Scientist: The target is an HTH arsR-type domain-containing protein, with this sequence: MGKYDPAIQEIFHALADPTRCAIVAALGQGPCTVSMLAEPFQMALPSLMKHLAVLERSGVVRSHKQGRIRTCELVPARLEQAEQWLAAQRAVWEARADRMVAFVETLHRQEQAHGRGRR

The starting binder is: ESKAIRLLESFLRQFKRFEKILKREIKVLAKSSVNPAMARFLEFQLDRMEKKFAKYMKIVESFLERLKKQES

Predicted complex (target, then binder):
């Protein structure tokens, strides 16, 4: 888990909601205005804005205003960063597990060579 | 041997907790992926990870249980 990297934790927190996942999927088709996002979800604007705020805080979504129109877009690099972090964490833990298995195998060989006696 | 038991128990606790968290986060990211190929890749990696971690856990758990029997 990203407990040692607050930025990564924020990404996973933002994506841990079905509505926010759907918003991200919609933005995968291209930038959308807030109005365009509100219609398919049939949700009140304040609720949508809360979800968007969470996504923006994480960096997964960014928005900009031109006049009265706010347009949201996906930041694919942030999703890639999360995937890369997961891959790195997996590699670290696999290496730790490999070392632990090697330790166990060494103890097993020593046990067999000396019966049940101490080393 | 009681040092080995404590080390192995600590490792298993941390590993199981880590695996649970990692599985959850991979699933979240796969559901959020706008790229279907990336989603399939993440699900494939999850399957591979589950199999590899199960193998690691079986080896360590089997040895731990033997050590506990000897020390009792």
């Amino acid at each position: 888990m990203g407990k040692y990297d607050p930025a990564i934790q924020e990404i996973f927190h933002a994506l841990a909601d079905p509505t926010r996942c759907a918003i991200v999927a919609a933005l995968g088709q291209g930038p959308c205005t807030v109005s365009m996002l509100a219609e398919p979800f049939q949700m009140a604007l304040p609720s949508l804005m809360k979800h968007l705020a969470v996504l923006e805080r994480s960096g997964v979504v960014r928005s900009h205003k031109q006049g009265r129109i706010r347009t949201c877009e996906l930041v694919p690099a942030r999703l890639e960063q999360a995937e890369q972090w997961l891959a790195a964490q997996r590699a670290v833990w696999e290496a730790r597990a490999d070392r632990m298995v090697a330790f166990v195998e060494t103890l097993h060989r020593q046990e067999q060579a000396h019966g049940r006696g101490r080393r | 041997e009681s040092k080995a038991i404590r080390l192995l128990e600590s490792f298993l606790r941390q590993f199981k907790r880590f695996e649970k968290i990692l599985k959850r986060e991979i699933k979240v990211l796969a559901k959020s992926s706008v790229n279907p190929a990336m989603a399939r890749f993440l699900e494939f990696q999850l399957d591979r990870m589950e199999k590899k971690f199960a193998k690691y856990m079986k080896i360590v758990e089997s040895f731990l249980e033997r050590l506990k029997k000897q020390e009792s």

Colleague: Every structure and binding effect we discuss is a computed prediction, with nothing measured.

Scientist: Does E25G/V28I in the binder weaken or strengthen binding to the target?

Colleague: It's predicted to strengthen it. The starting binder has no reliable docked position, whereas this mutant settles into one. In the binder's first helix, Ile28 rests against target Phe12 and Leu15, and Gly25 grazes target Phe12 and Leu86. Removing a charge and enlarging a hydrocarbon side chain could both suit this greasy patch, so I can't divide the credit. This mutant becomes the parent.

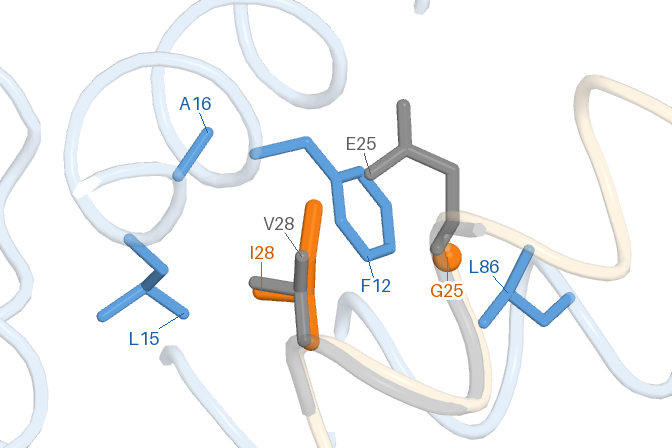
E25G/V28I near target Phe12, Leu15, Ala16 and Leu86, with old side chains gray, new ones orange and target residues blue. In every panel, a dashed line is a polar contact in that particular model; only those that persist from model to model count as bonds in the text.

Scientist: Could you estimate whether I28E/F63Y strengthens, weakens or preserves binding?

Colleague: It weakens it greatly, by this estimate, and the binding mode becomes uncertain. Glu28 would bring a charge to target Phe12 and Leu15. Tyr63 adds a hydroxyl to a ring in the binder's second helix that lay against target Val104, Leu107 and His108. Either could disturb nonpolar packing. The parent stays.

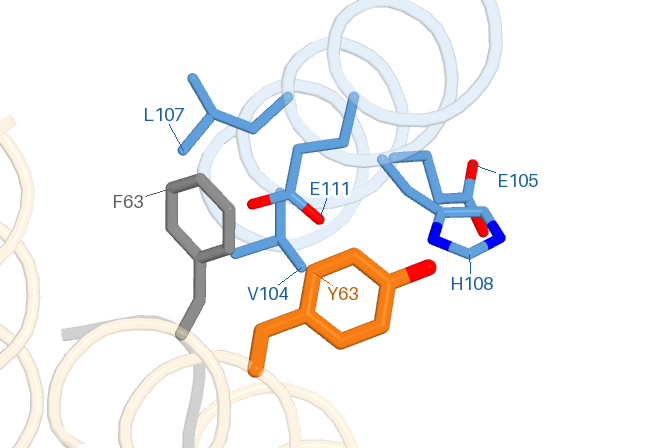
F63Y beside target Val104, Leu107 and His108.

Scientist: After F18L, does the binder hold the target more or less avidly?

Colleague: Less avidly, the prediction says. Phe18, in the first helix, touches target Gln89 and Trp93, while leucine keeps only Trp93. Binder Gln14, Leu22 and Phe53 also lose contacts, although Leu8 and Gln45 gain some. The interface seems to shift unfavorably around the leucine, so Phe18 stays.

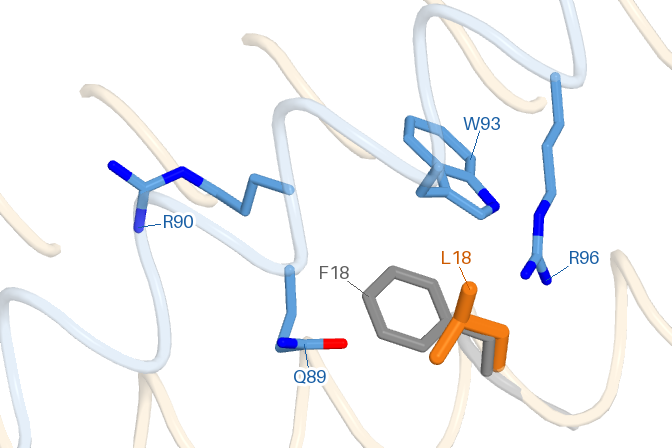
F18L next to target Gln89 and Trp93.

Scientist: Does Q70A weaken or strengthen binding?

Colleague: Neither; predicted binding is about steady. Gln70, at the end of the binder's second helix, hydrogen-bonds to target Glu111, and alanine makes no lasting contact. A bond at the edge of an interface may be worth little, since water can replace it. The parent is unchanged.

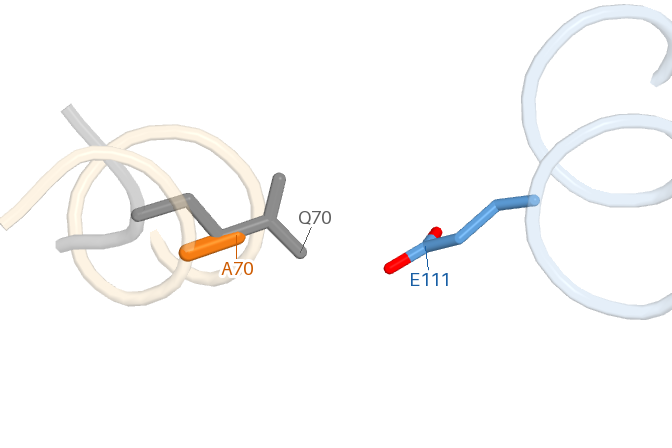
Q70A opposite target Glu111.

Scientist: What's your best estimate for K31R?

Colleague: It preserves binding, by this estimate. Lys31, late in the binder's first helix, has no persistent contact with the target, and arginine only brushes target Cys21. The charge is the same and the extra reach apparently adds little. Lys31 stays.

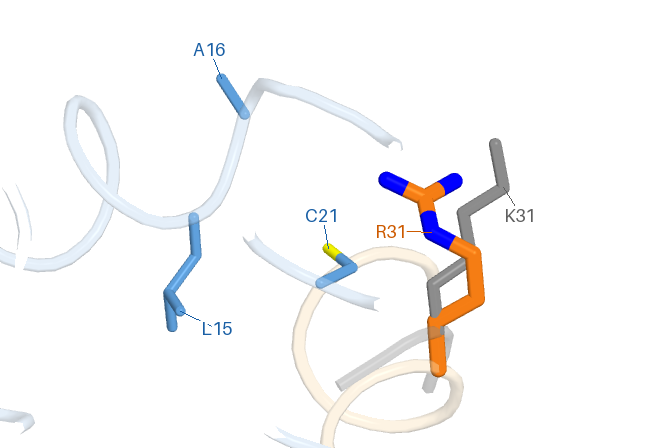
K31R near target Leu15, Ala16 and Cys21.

Scientist: With I26R/K52R, is binding more or less avid?

Colleague: Much less avid in the model, with no dependable docking. Binder Ile26 lightly touched target Leu86, and Lys52 lay against target Glu94 in a salt bridge. Arg26 may put an unwelcome charge near the leucine, or Arg52 may fit the bridge poorly despite keeping its charge. The pair doesn't tell us which, and neither is kept.

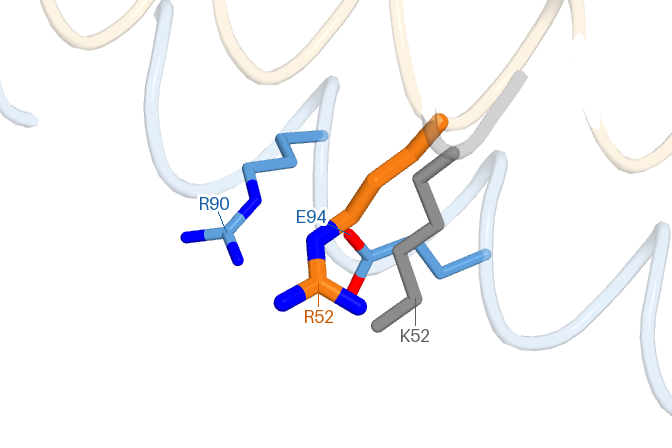
K52R with target Arg90 and Glu94.

Scientist: Does V60H strengthen or weaken binding?

Colleague: It's predicted to weaken it sharply, leaving no clear placement on the target. Val60, in the second helix, just reaches target Met100, Val101 and Val104. Light contact needn't mean spare room: a larger, polar ring probably fits badly among those hydrophobic side chains. We keep valine.

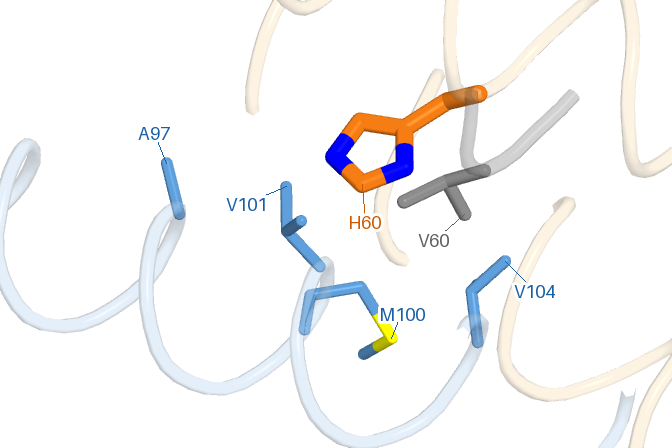
V60H facing target Met100, Val101 and Val104.

Scientist: And your estimate for V60P?

Colleague: Far weaker, by this estimate, and again the docking is unresolved. Proline is small and nonpolar like valine, but it lacks the backbone hydrogen that a helix needs for bonding. It may distort the binder's second helix where it passes target Met100, Val101 and Val104. The parent stands.

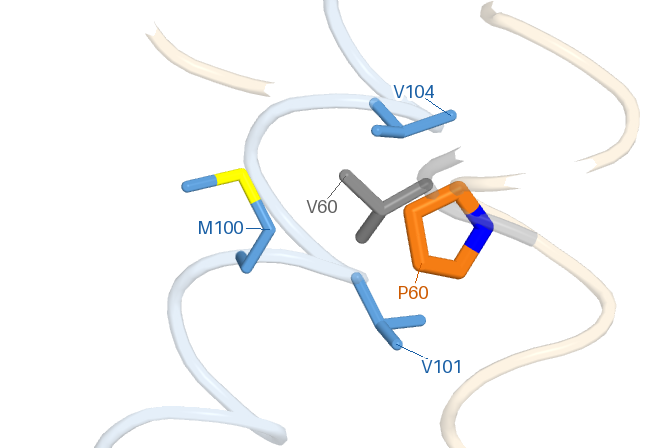
V60P alongside target Met100, Val101 and Val104.

Scientist: After F15G/F63I, does the binder bind more or less avidly?

Colleague: Far less avidly, as modelled, with no trustworthy arrangement of the complex. Binder Phe15 covered target Trp93 and Ala97, and Phe63 covered target Val104, Leu107 and His108. Each helix loses an aromatic ring, and glycine may also loosen the first. Either mutation could be responsible, and both are dropped.

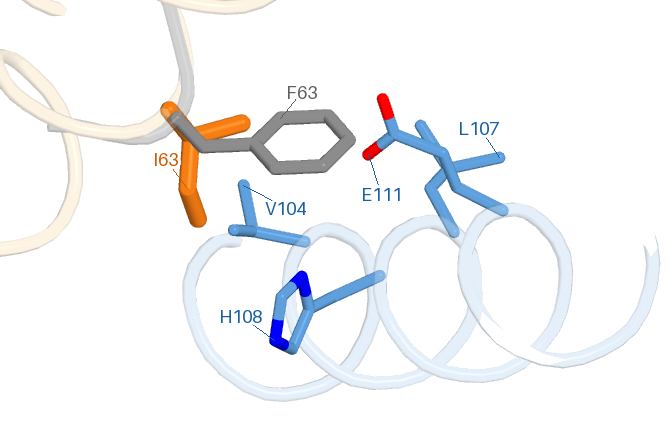
F63I laid onto the parent's pose, near target Val104, Leu107 and His108.

Scientist: Does I26T weaken or strengthen binding?

Colleague: Neither; the computed binding holds about level. Threonine skims target Leu86 just as isoleucine does. Since a smaller, more polar side chain serves equally well, Ile26 probably contributes little. It stays in the parent.

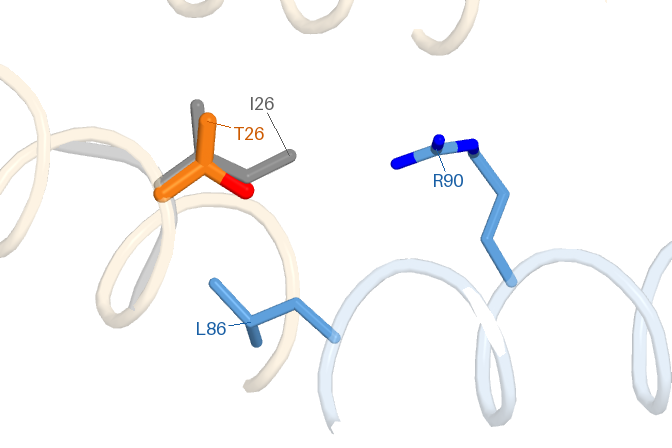
I26T near target Leu86 and Arg90.

Scientist: Would you estimate that V34I strengthens, weakens or preserves binding?

Colleague: Preserves it, by this estimate. In the loop between the binder's helices, Val34 sits against target Gly28, while isoleucine meets Leu74 on a target strand. That looks like an even trade of one small contact for another, and we retain Val34.

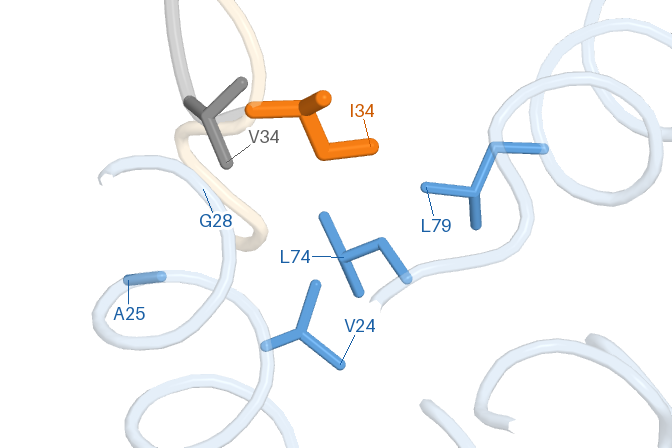
V34I among target Val24, Gly28 and Leu74.

Scientist: After G25V/Y56F, is the target bound more or less avidly?

Colleague: Much less avidly, according to the prediction, and the binder has no settled position. Val25 adds bulk where glycine lay close to target Phe12 and Leu86. Binder Tyr56 rested on target Ala97, Asp98 and Val101, and phenylalanine lacks the hydroxyl for its hydrogen bond to Asp98. Crowding, the missing bond or both could explain it. Neither mutation goes forward.

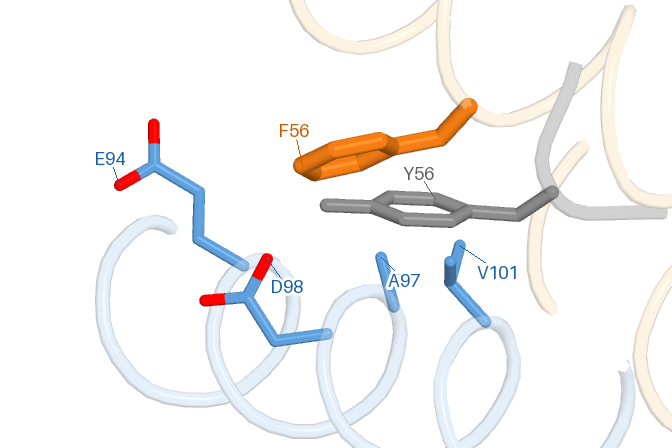
Y56F beside target Ala97, Asp98 and Val101.

Scientist: Does V60E weaken or strengthen binding?

Colleague: It weakens predicted binding, though less than histidine or proline. Glu60 leans on target Met100 but no longer reaches Val101 or Val104. Binder Phe11 gains contact with target Trp93 and Arg96, while binder Arg66 loses its hydrogen bond to target His108 and salt bridge with Glu111. A charge beside this hydrophobic surface may nudge the helix out of place. Val60 remains.

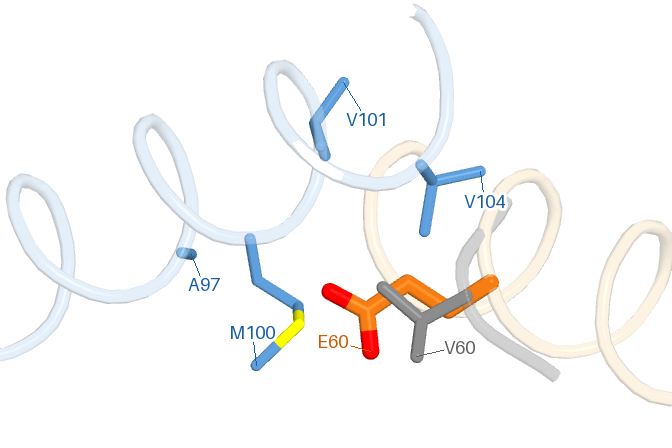
V60E near target Met100, Val101 and Val104.

Scientist: Could you estimate what S32A does to binding?

Colleague: It strengthens it, by this estimate. Both serine and alanine, at the end of the binder's first helix, nestle against target Leu15, so the contacts alone don't explain the gain. Alanine favors helices and spares a hydroxyl from sitting against leucine, and either might help. This mutant is the new parent.

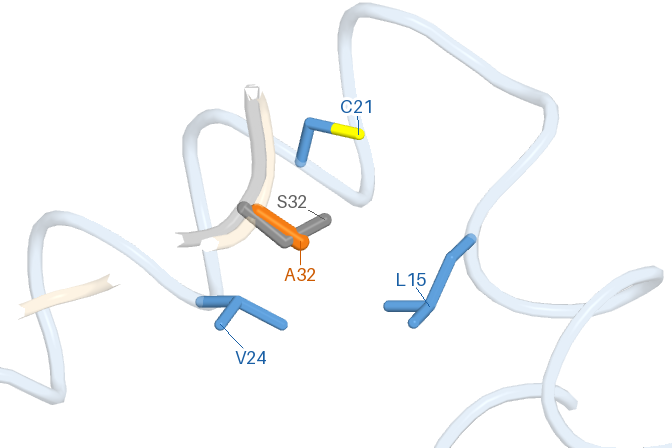
S32A with target Leu15, Cys21 and Val24.

Scientist: After I59M, does it bind more or less avidly?

Colleague: Far less avidly, in the prediction. Methionine meets target Val101 as isoleucine does, but binder Tyr56, a turn away on the second helix, loses its packing against target Asp98. That seems a small change for so large a drop. Perhaps branched isoleucine braces this region better than flexible methionine. We keep Ile59.

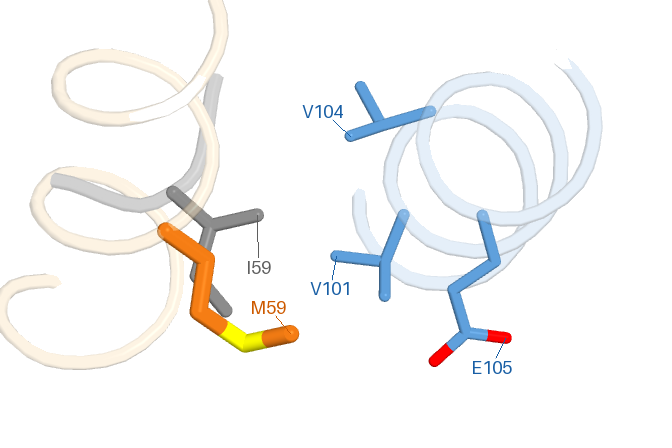
I59M next to target Val101, Val104 and Glu105.

Scientist: Does F15V weaken or strengthen binding?

Colleague: It's expected to weaken it. Phenylalanine spans target Trp93 and Ala97, whereas valine only grazes Trp93. With this position changed alone, we can infer that being hydrophobic isn't enough and that the ring's reach probably matters. Phe15 stays.

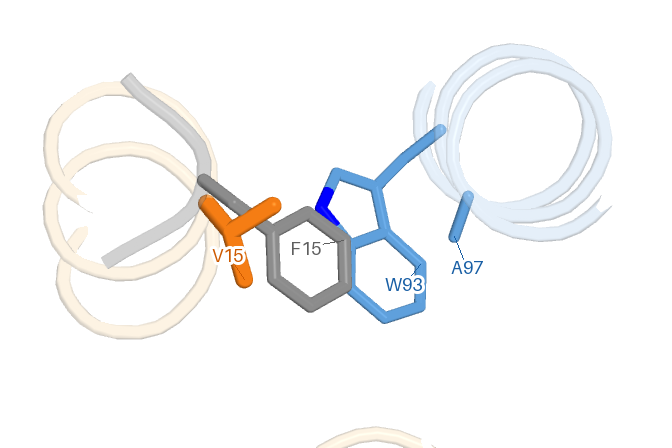
F15V opposite target Trp93 and Ala97.

Scientist: What's your best estimate for I26Y?

Colleague: Much stronger binding, by this estimate. Isoleucine hardly reached target Leu86, but tyrosine lies against it and hydrogen-bonds to target Arg90. Binder Leu22 also gains contact with target Gln89, and Tyr56 with target Glu94. A ring tipped with a hydroxyl seems to suit a leucine and an arginine side by side, supplying reach that isoleucine and threonine lack. This becomes the parent.

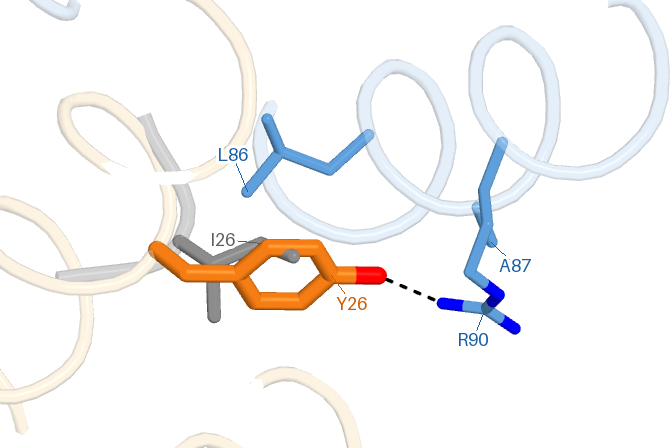
I26Y with target Leu86, Ala87 and Arg90.

Scientist: After F18Q, does the binder bind more or less avidly?

Colleague: More avidly, the model suggests. In this parent Phe18 touches only target Trp93. Glutamine keeps that contact, and binder Phe53 gains one with target Arg90. Leucine also kept Trp93 yet fared worse, so that contact doesn't explain the difference. A polar side chain may suit this spot, though leucine was tried in an earlier parent. Gln18 is carried forward.

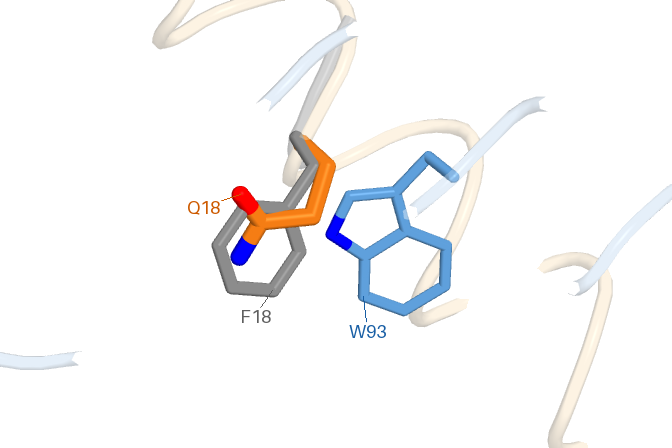
F18Q against target Trp93.

Scientist: Which design comes out best overall?

Colleague: That one, carrying F18Q/E25G/I26Y/V28I/S32A. It's predicted to bind far better than the starting binder, with a confidently modelled interface. Its sequence is: ESKAIRLLESFLRQFKRQEKILKRGYKILAKASVNPAMARFLEFQLDRMEKKFAKYMKIVESFLERLKKQES

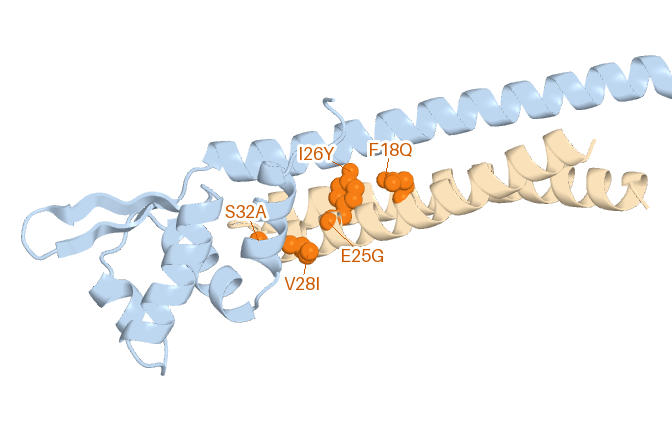
The whole final complex, with the target pale blue, the binder pale orange and side chains that differ from the start as orange spheres.

Scientist: So what does this target want from a binder?

Colleague: The predictions favor hydrophobic coverage along the target's helices, with a few well-placed polar partners. At target Phe12, Leu15 and Ala16, that means nonpolar residues such as binder Ile28 and Ala32, with tiny Gly25 nearby, though positions 25 and 28 were only changed in pairs. Target Leu86 and Arg90 favor tyrosine at binder position 26. Around target Trp93 and Ala97, the preference is for a large ring at 15 and glutamine at 18.

On the binder's second helix, branched Ile59 and Val60 suit the surface around target Val101. Lys52 pairs with target Glu94, Tyr56 bonds to target Asp98, and Phe63 covers target Val104, Leu107 and His108. Those three look worth keeping, but none was changed alone.

The predictions argue against histidine, glutamate or proline at binder position 60, methionine at 59, leucine at 18 and shrinking Phe15. They are largely indifferent to the substitutions tried at the margins, at binder positions 31, 34 and 70.